Helix by Helix: Worked Substitutions in a Minibinder Against a Helix-Turn-Helix Protein

The target is a helix-turn-helix domain-containing protein from Alistipes.

Target sequence: MVKKARYYSNQEFVISIGQRIKELRKEHNHSQEYLIEKVRLSINCYETGTKVPTLMSIYKICEFYKISISEFFAPINYQH

Starting design, a 78-residue minibinder: DNILKEIMREMLEAFASAKSKETAEWLYYVFRNMILEEYESLDDADREERRRELRNFIRQLKRIAKSKGYDIDFEEEE

The predicted pose of the binder on its target:
């Protein structure tokens, strides 16, 4: 049986993650350049969807903004 | 390492906090894919231990889904 994980394309995943990073950054009035310098991650690539962040990359962003993984994903509302 | 286990624990908390079945189901697929991506670079010996960790993680998701009445398809090839 084919895994159900294939119903959620990598593009949907990448877009959702990038939008959430952008929301966090804007909530703190941070530029992309500022956040890139602080966490040393390719924030600009994550937000445009040209690069997929790893688990560790998402964890580091969460540490910087002092939120949990749960809080990172909670605002992502899945529209049907 | 302990960091991955900590992340998995936070993923369980995120899944438990989902406000709908649809959000929980999406989180399951996201988390499963992210864990599988982390494991792709490991040699064969480490892969067996990581499969056990993934099975345990999925088992915990199943318990949470059942307690909330969410009917989520967790089937996975081994």
């Amino acid at each position: 049986m084919v895994k159900k994980a294939r119903y959620y394309s990598n593009q949907e995943f990448v877009i959702s993650i990038g939008q959430r990073i952008k929301e966090l950054r804007k909530e703190h009035n941070h530029s992309q350049e500022y956040l890139i310098e602080k966490v040393r991650l390719s924030i600009n690539c994550y937000e445009t969807g040209t690069k997929v962040p790893t688990l560790m990359s998402i964890y580091k962003i969460c540490e910087f903004y002092k939120i949990s993984i749960s809080e990172f994903f909670a605002p992502i509302n899945y529209q049907h | 390492d302990n960091i991955l286990k900590e992340i998995m624990r936070e993923m369980l908390e995120a899944f438990a906090s989902a406000k709908s079945k649809e959000t929980a189901e999406w989180l399951y697929y996201v988390f499963r894919n992210m864990i599988l991506e982390e494991y792709e670079s490991l040699d064969d010996a480490d892969r067996e231990e990581r499969r056990r960790e993934l099975r345990n993680f999925i088992r915990q998701l199943k318990r949470i889904a059942k307690s909330k009445g969410y009917d989520i398809d967790f089937e996975e090839e081994e």

Every structure and every effect reported here was computed, the effects resting on a structure prediction model's score for the interface; nothing was measured.

1. The binder with F31I + E38A was predicted to underperform the running best, here the starting design, which stayed in place. Both positions are on the binder's second helix. Phe31 had packed against the target's helical Phe73, and Ile31 held no lasting contact. Glu38 had only grazed Thr54, Leu55 and Met56, and Ala38 reached none of them. Loss of the aromatic ring may have mattered, but the pair was not separated.

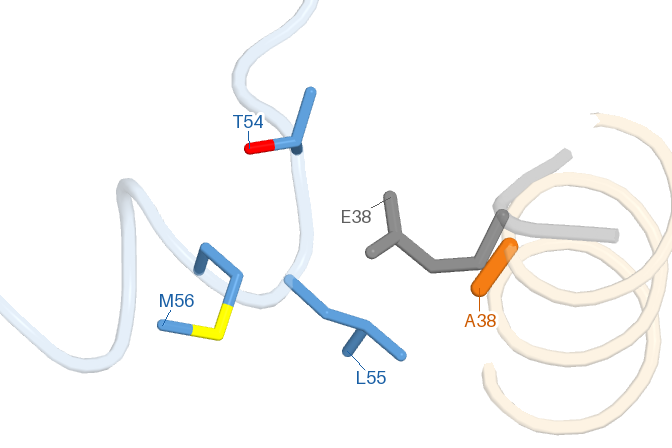
Close-up of E38A near target residues Thr54, Leu55 and Met56, with the old side chain in gray, the new one in orange and the target in blue. Each close-up shows one of several predicted models, with close polar atoms joined by dashes; a bond that most other predictions lack is treated as absent in the text.

2. Logged: F31Y + R32K. Predicted affinity for the target: worsened. The running best was kept. Tyr31 would retain a ring beside the target's Phe73 but add a polar hydroxyl, while Lys32 would keep the positive charge of Arg32, which had no steady partner. The model did not settle on a reliable placement for this mutant, so its contacts cannot explain the result.

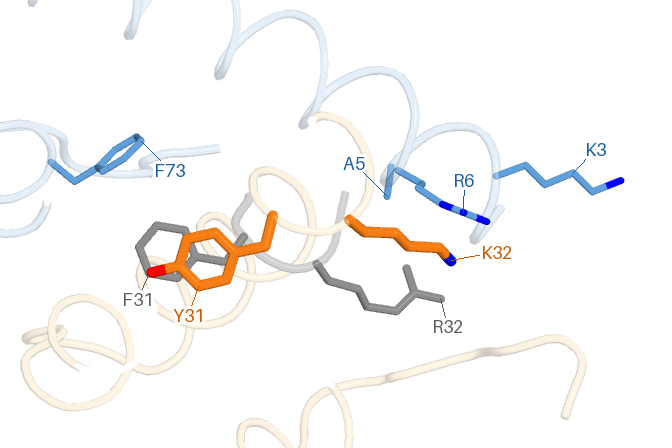
Close-up of F31Y + R32K with target residues Lys3, Ala5, Arg6 and Phe73.

3. The outcome of S17Q + E22H was no real change in predicted binding to the target, and the running best was retained. Gln17, near the end of the first helix, made only a faint contact with the target's Ser70, where Ser17 had made none. On the second helix, Glu22 had lightly touched Tyr78 and His80 in a target loop, and His22 let go of both. Contacts this weak probably contributed little either way.

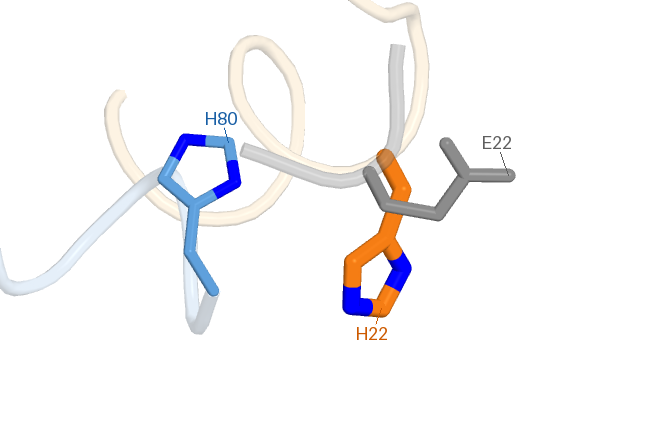
Close-up of E22H with target residue His80.

4. In simulations of the complex with the target, the E38R mutant was predicted to bind more favorably than the running best, and it was carried forward. Glu38 had only brushed Thr54, Leu55 and Met56, whereas Arg38 packed against Met56 in a target helix. Elsewhere, the binder's Glu25 gained a contact with the target's Tyr8. The substitution was made alone, so the predicted gain belongs to it; the longer side chain probably helped by reaching Met56 more firmly.

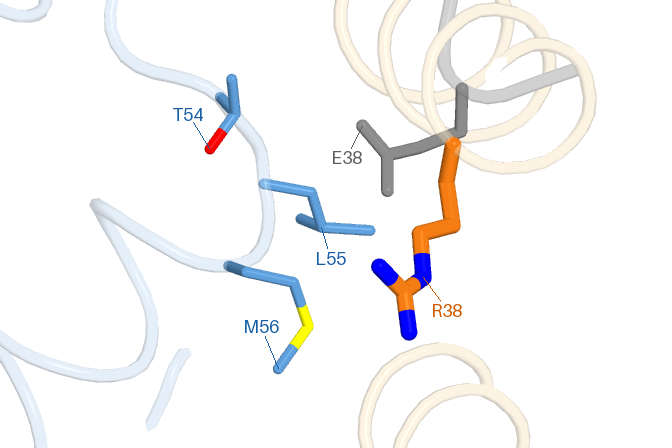
Close-up of E38R with target residues Thr54, Leu55 and Met56.

5. E10D + E37L: a much worse binder, by prediction. The running best was kept. Glu10, on the first helix, had packed on the target's Ser68 and Ile69 and hydrogen-bonded to the backbone of Ile69. Glu37, on the second, had made slight contact with Thr54. Aspartate keeps the charge but is shorter, so it may not have reached as far. The mutant's pose was too uncertain to show this, and L37 could share the blame.

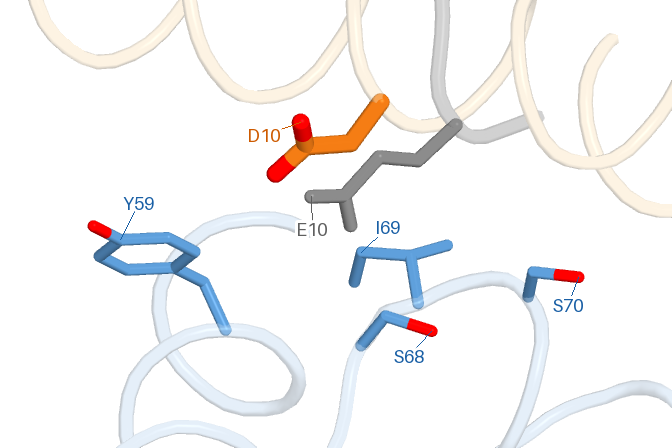
Close-up of E10D with target residues Tyr59, Ser68, Ile69 and Ser70.

6. By the model's reckoning, the Y29F mutant was as good a binder as the running best, which was left unchanged. Tyr29, on the second helix, had packed on the target's Lys4 and Tyr8; Phe29 packed on Arg6 instead. Because the two side chains differ only by a hydroxyl, that group was probably not essential here.

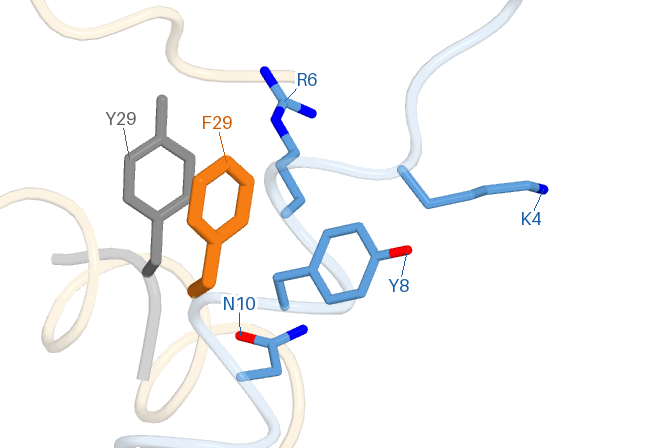
Close-up of Y29F with target residues Lys4, Arg6, Tyr8 and Asn10.

7. The binder with E10Q + L27K was predicted to outbind the running best by a wide margin, and it was carried forward. Gln10 kept the contacts with Ser68 and Ile69, added Ser70, and hydrogen-bonded to the backbone of both Ile69 and Ser70. On the second helix, Leu27 had packed on Phe73, while Lys27 hydrogen-bonded to the backbone of Phe73, Ala74 and Ile76. Ala14 gained a contact with Phe73 as Val30 lost one. The added hydrogen bonds plausibly explain the gain, but the two substitutions cannot be ranked.

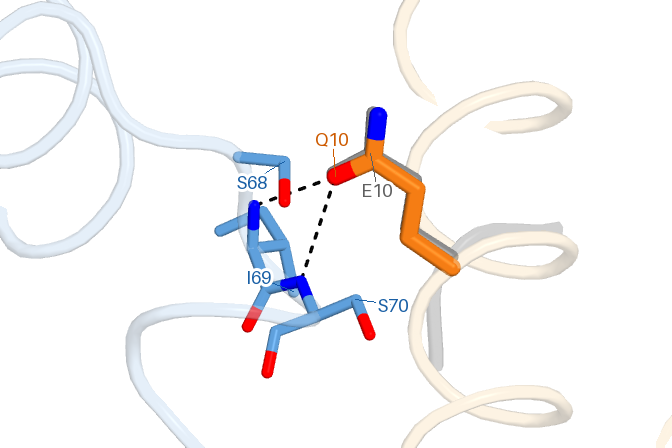
Close-up of E10Q with target residues Ser68, Ile69 and Ser70.

8. Logged: L4F. Predicted affinity for the target: worsened. The running best stayed as it was. Leu4, early in the first helix, had only skimmed the target's helical Leu55, and Phe4 packed on it properly. More contact therefore did not bring better predicted binding. The larger ring may have fitted poorly, though the contacts do not show how.

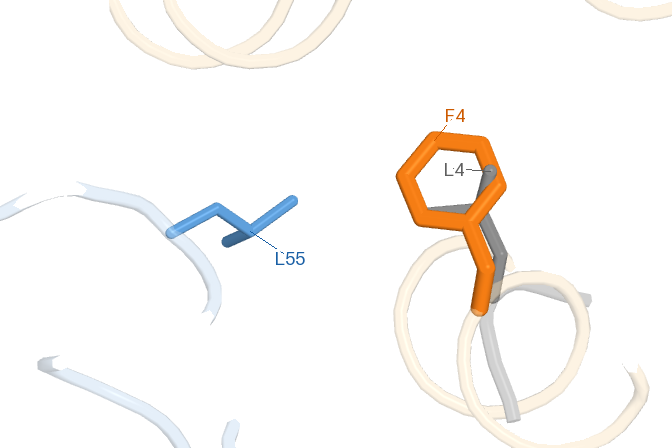
Close-up of L4F with target residue Leu55.

9. The outcome of T23N + V30M was a predicted loss of binding to the target, and neither substitution was kept. Both lie on the second helix. Asn23 preserved Thr23's hydrogen bond to the backbone of Tyr78 and added one to Asn77. Met30 held Phe13 and added Ile17 and Phe73. However, Ile7 lost Leu55, and Met34 lost Phe13 and Ile58. The bulkier Met30 may have disturbed its neighbors, but the pair leaves that unproven.

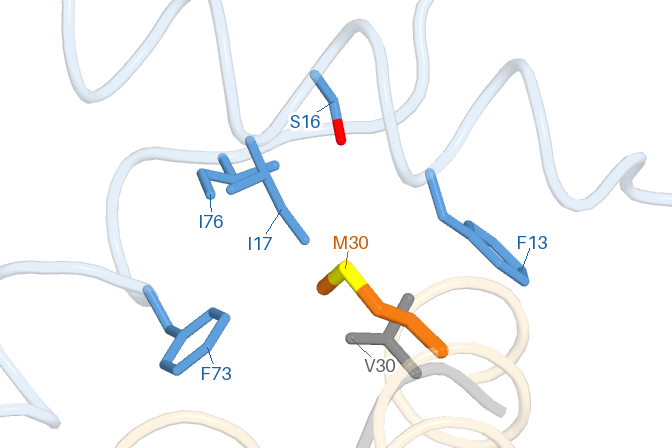
Close-up of V30M with target residues Phe13, Ser16, Ile17, Phe73 and Ile76.

10. In simulations of the complex with the target, the W26F + E37K mutant was predicted to bind less favorably than the running best, which was retained. Trp26, on the second helix, had packed on Phe13, Ser16, Ile76 and Tyr78. Phe26 lost Phe13 but touched Tyr8 and Asn77. Lys37 lost Glu37's faint contact with Thr54, and Arg38 lost Met56. Phenylalanine offers a smaller aromatic surface than tryptophan, a possible reason, though E37K may also have contributed.

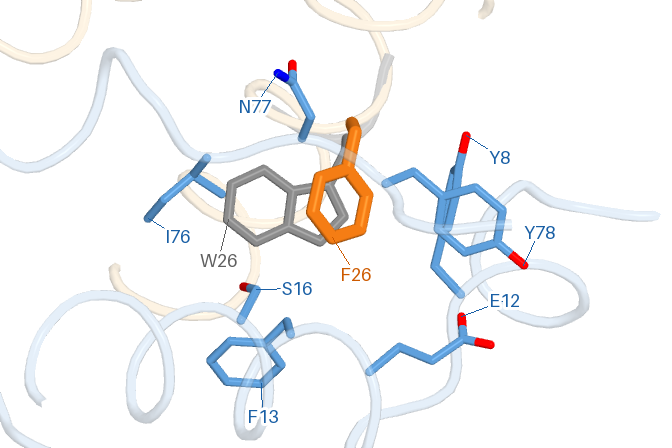
Close-up of W26F with target residues Tyr8, Glu12, Phe13, Ser16, Ile76, Asn77 and Tyr78.

11. F31M: a much worse binder, by prediction. The running best was kept. Met31 still packed on the target's Phe73, just as Phe31 had, and Trp26 even gained a contact with Glu12. The list of contacts therefore does not account for the large drop. Since this substitution stood alone, the change in side chain was responsible, and the loss of an aromatic ring beside Phe73 is a reasonable inference.

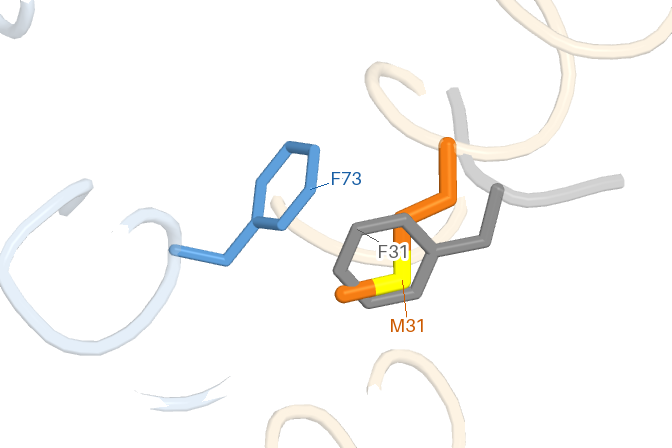
Close-up of F31M with target residue Phe73.

12. By the model's reckoning, the W26F + R38E mutant was a weaker binder than the running best, which stayed in place. Phe26 kept Phe13, Ser16 and Tyr78, lost Ile76, and gained Tyr8 and Glu12. Glu38 gave up Arg38's packing on Met56 for slight touches on Thr54, Leu55 and Met56. A smaller ring and a shorter side chain both plausibly cost binding, in shares that cannot be assigned.

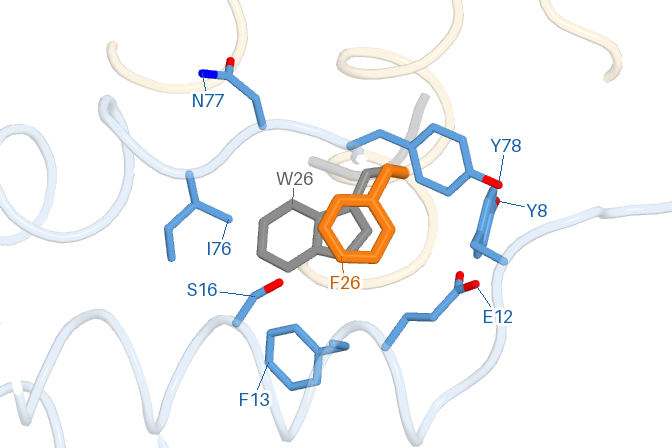
Close-up of W26F, made alongside R38E, with target residues Tyr8, Glu12, Phe13, Ser16, Ile76, Asn77 and Tyr78.

13. The binder with I3L + E22R was predicted to outbind the running best, and it was carried forward. Leu3, at the start of the first helix, packed on the target's Tyr59 as Ile3 had, and Arg22 packed on Tyr78 as Glu22 had. The changes appeared elsewhere: Glu13 hydrogen-bonded to Ser70, Trp26 reached Ile17 and Asn33 reached Lys4, while Gln10 lost Ser68. These new contacts may explain the gain, but not which substitution produced it.

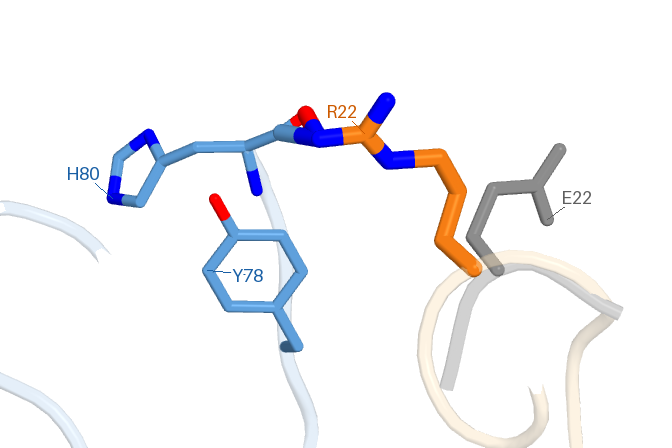
Close-up of E22R with target residues Tyr78 and His80.

14. Logged: R32L. Predicted affinity for the target: worsened. The running best was kept. Arg32, on the second helix, had packed on Val2 and hydrogen-bonded to the backbone of Lys3, both in a target loop. Leu32 held neither, and its side chain cannot hydrogen-bond. Gln10 also lost its bond to the backbone of Ser70, Ala14 lost Ala74 and Trp26 lost Ile17.

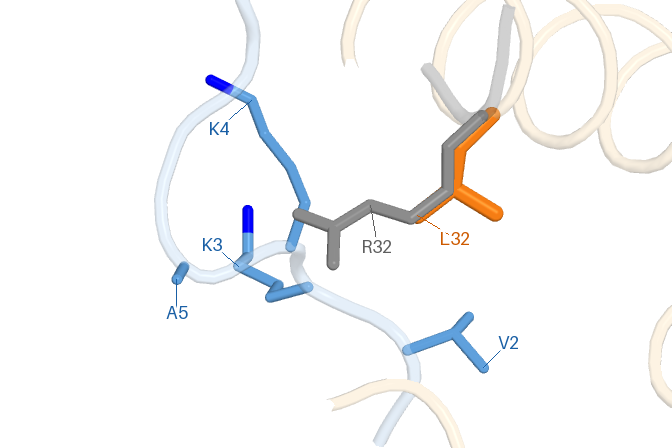
Close-up of R32L with target residues Val2, Lys3, Lys4 and Ala5.

15. The outcome of W26F + R38E, now made on the newer running best, was a large predicted loss of binding to the target; the running best stayed. Phe26 lost Ile17 and Phe73 while gaining Glu12 and Phe13. Glu38 gave up Met56, packing on Leu55 and hydrogen-bonding to its backbone instead. Glu13 lost its bond to Ser70, and Asn33 lost Lys4. The smaller ring again offers a plausible reason, with R38E inseparable from it.

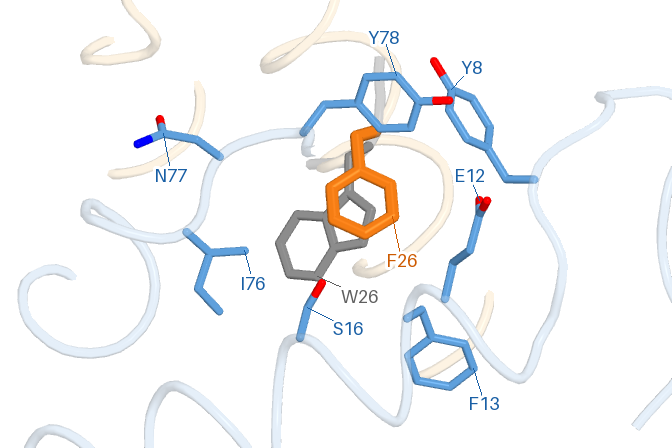
Close-up of W26F on the newer running best, with target residues Tyr8, Glu12, Phe13, Ser16, Ile76, Asn77 and Tyr78.

16. In simulations of the complex with the target, the L4F + R38L mutant was predicted to bind less favorably than the running best, which was retained. Phe4 lost even the slight touch on Leu55. Leu38 packed on both Leu55 and Met56, where Arg38 had packed on Met56 alone. Yet Ile7 lost Ile69, Glu13 lost its hydrogen bond to Ser70 and Trp26 lost Ile17. Those losses may have outweighed the added greasy contact at position 38.

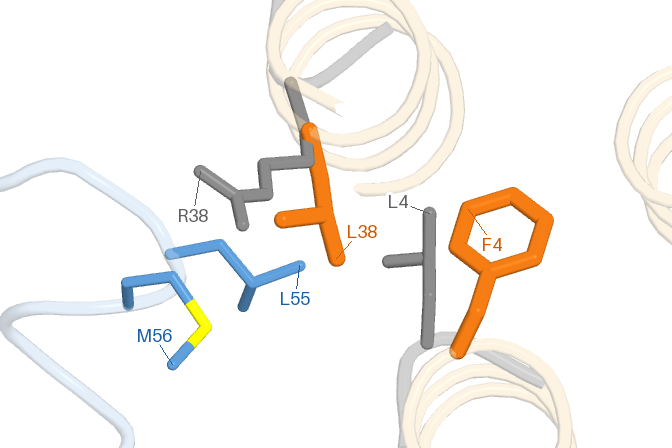
Close-up of L4F + R38L with target residues Leu55 and Met56.

17. L3F + E40N: a worse binder, by prediction. The running best was kept. Phe3 held Tyr59 and added Met56, while Asn40, on the second helix, lost Glu40's faint contact with Met1. Asn33 also lost Lys4. The larger ring may have been awkward to accommodate, but the contacts do not settle the matter.

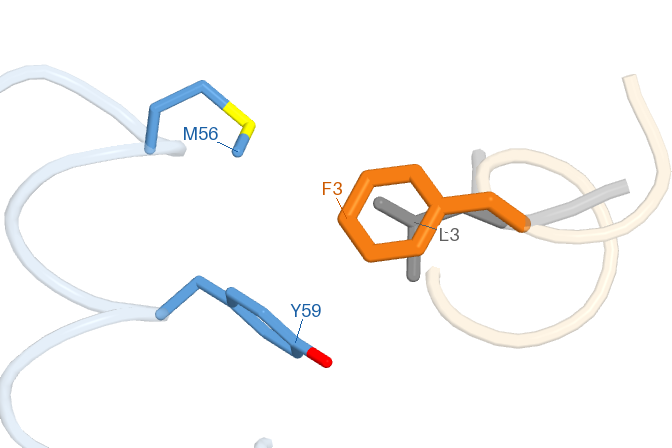
Close-up of L3F with target residues Met56 and Tyr59.

18. By the model's reckoning, the M11F + R38I mutant was a far weaker binder than the running best, which stayed unchanged. Met11, on the first helix, had packed on Leu55; Phe11 added Ile69 and Phe73. Ile38 packed on Leu55 rather than Met56. Meanwhile Ala14 lost Ala74, Asn33 lost Lys4 and Met34 lost Ile58. The bulkier Phe11 may have displaced neighbors, though R38I could have contributed.

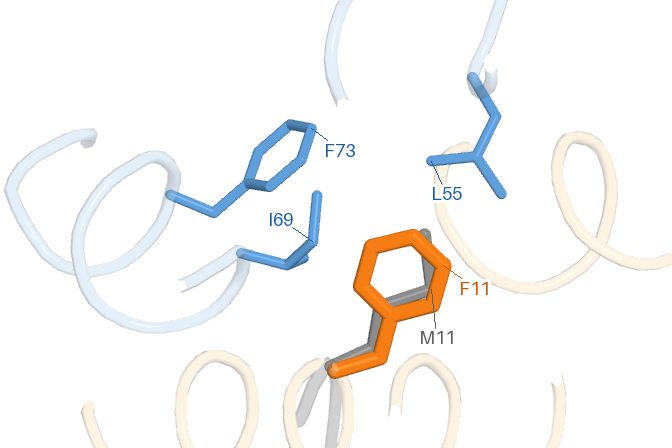
Close-up of M11F with target residues Leu55, Ile69 and Phe73.

19. The binder with Q10M + R32L was predicted to underperform the running best by a wide margin, and it was not kept. Gln10 had packed on Ile69 and Ser70 and hydrogen-bonded to the backbone of both, and Arg32 had bonded to the backbone of Lys3. Neither replacement side chain can form hydrogen bonds of that kind, a likely reason for the loss. The predicted pose was too unsure to trace contacts.

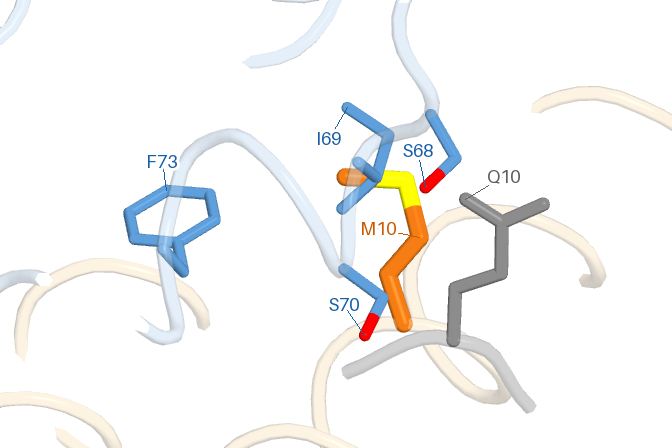
Close-up of Q10M, laid onto the earlier design's pose, with target residues Ser68, Ile69, Ser70 and Phe73.

The overall best was the mutant from trial 13, which carried I3L, E10Q, E22R, L27K and E38R and was predicted to bind far better than the starting design.

Final design: DNLLKEIMRQMLEAFASAKSKRTAEWKYYVFRNMILERYESLDDADREERRRELRNFIRQLKRIAKSKGYDIDFEEEE

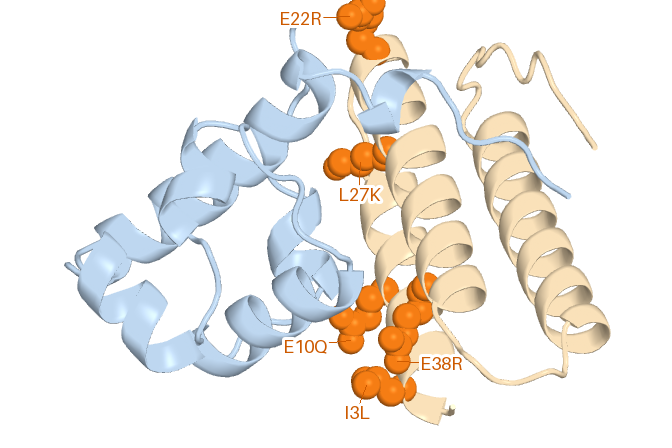
The whole final complex, with the target in pale blue, the binder in pale orange and the side chains that differ from the start as orange spheres.

What this target wants from a binder, so far as the predictions favor anything, is two helices that combine greasy packing with well-placed polar groups. Position 31 favored phenylalanine beside the target's Phe73: methionine alone was much worse, and isoleucine and tyrosine lost in pairs. Position 26 favored tryptophan's broad aromatic surface, although W26F was never tried alone. Position 10 favored glutamine, which can hydrogen-bond to the backbone of Ile69 and Ser70, and position 27 carried a lysine that bonds to the backbone from Phe73 to Ile76; those two arrived together, so their shares remain unknown. Position 32 favored arginine, which reaches Val2 and Lys3. Position 38 favored arginine over glutamate, and its other replacements fared worse only in company. Leucine at 3 and arginine at 22 came as a pair and deserve less certainty. The predictions advise against phenylalanine at position 4 and urge caution with added bulk at 3, 11 and 30, where extra contacts accompanied weaker predicted binding. Counting contacts is not enough: a new side chain must also leave its neighbors' contacts intact.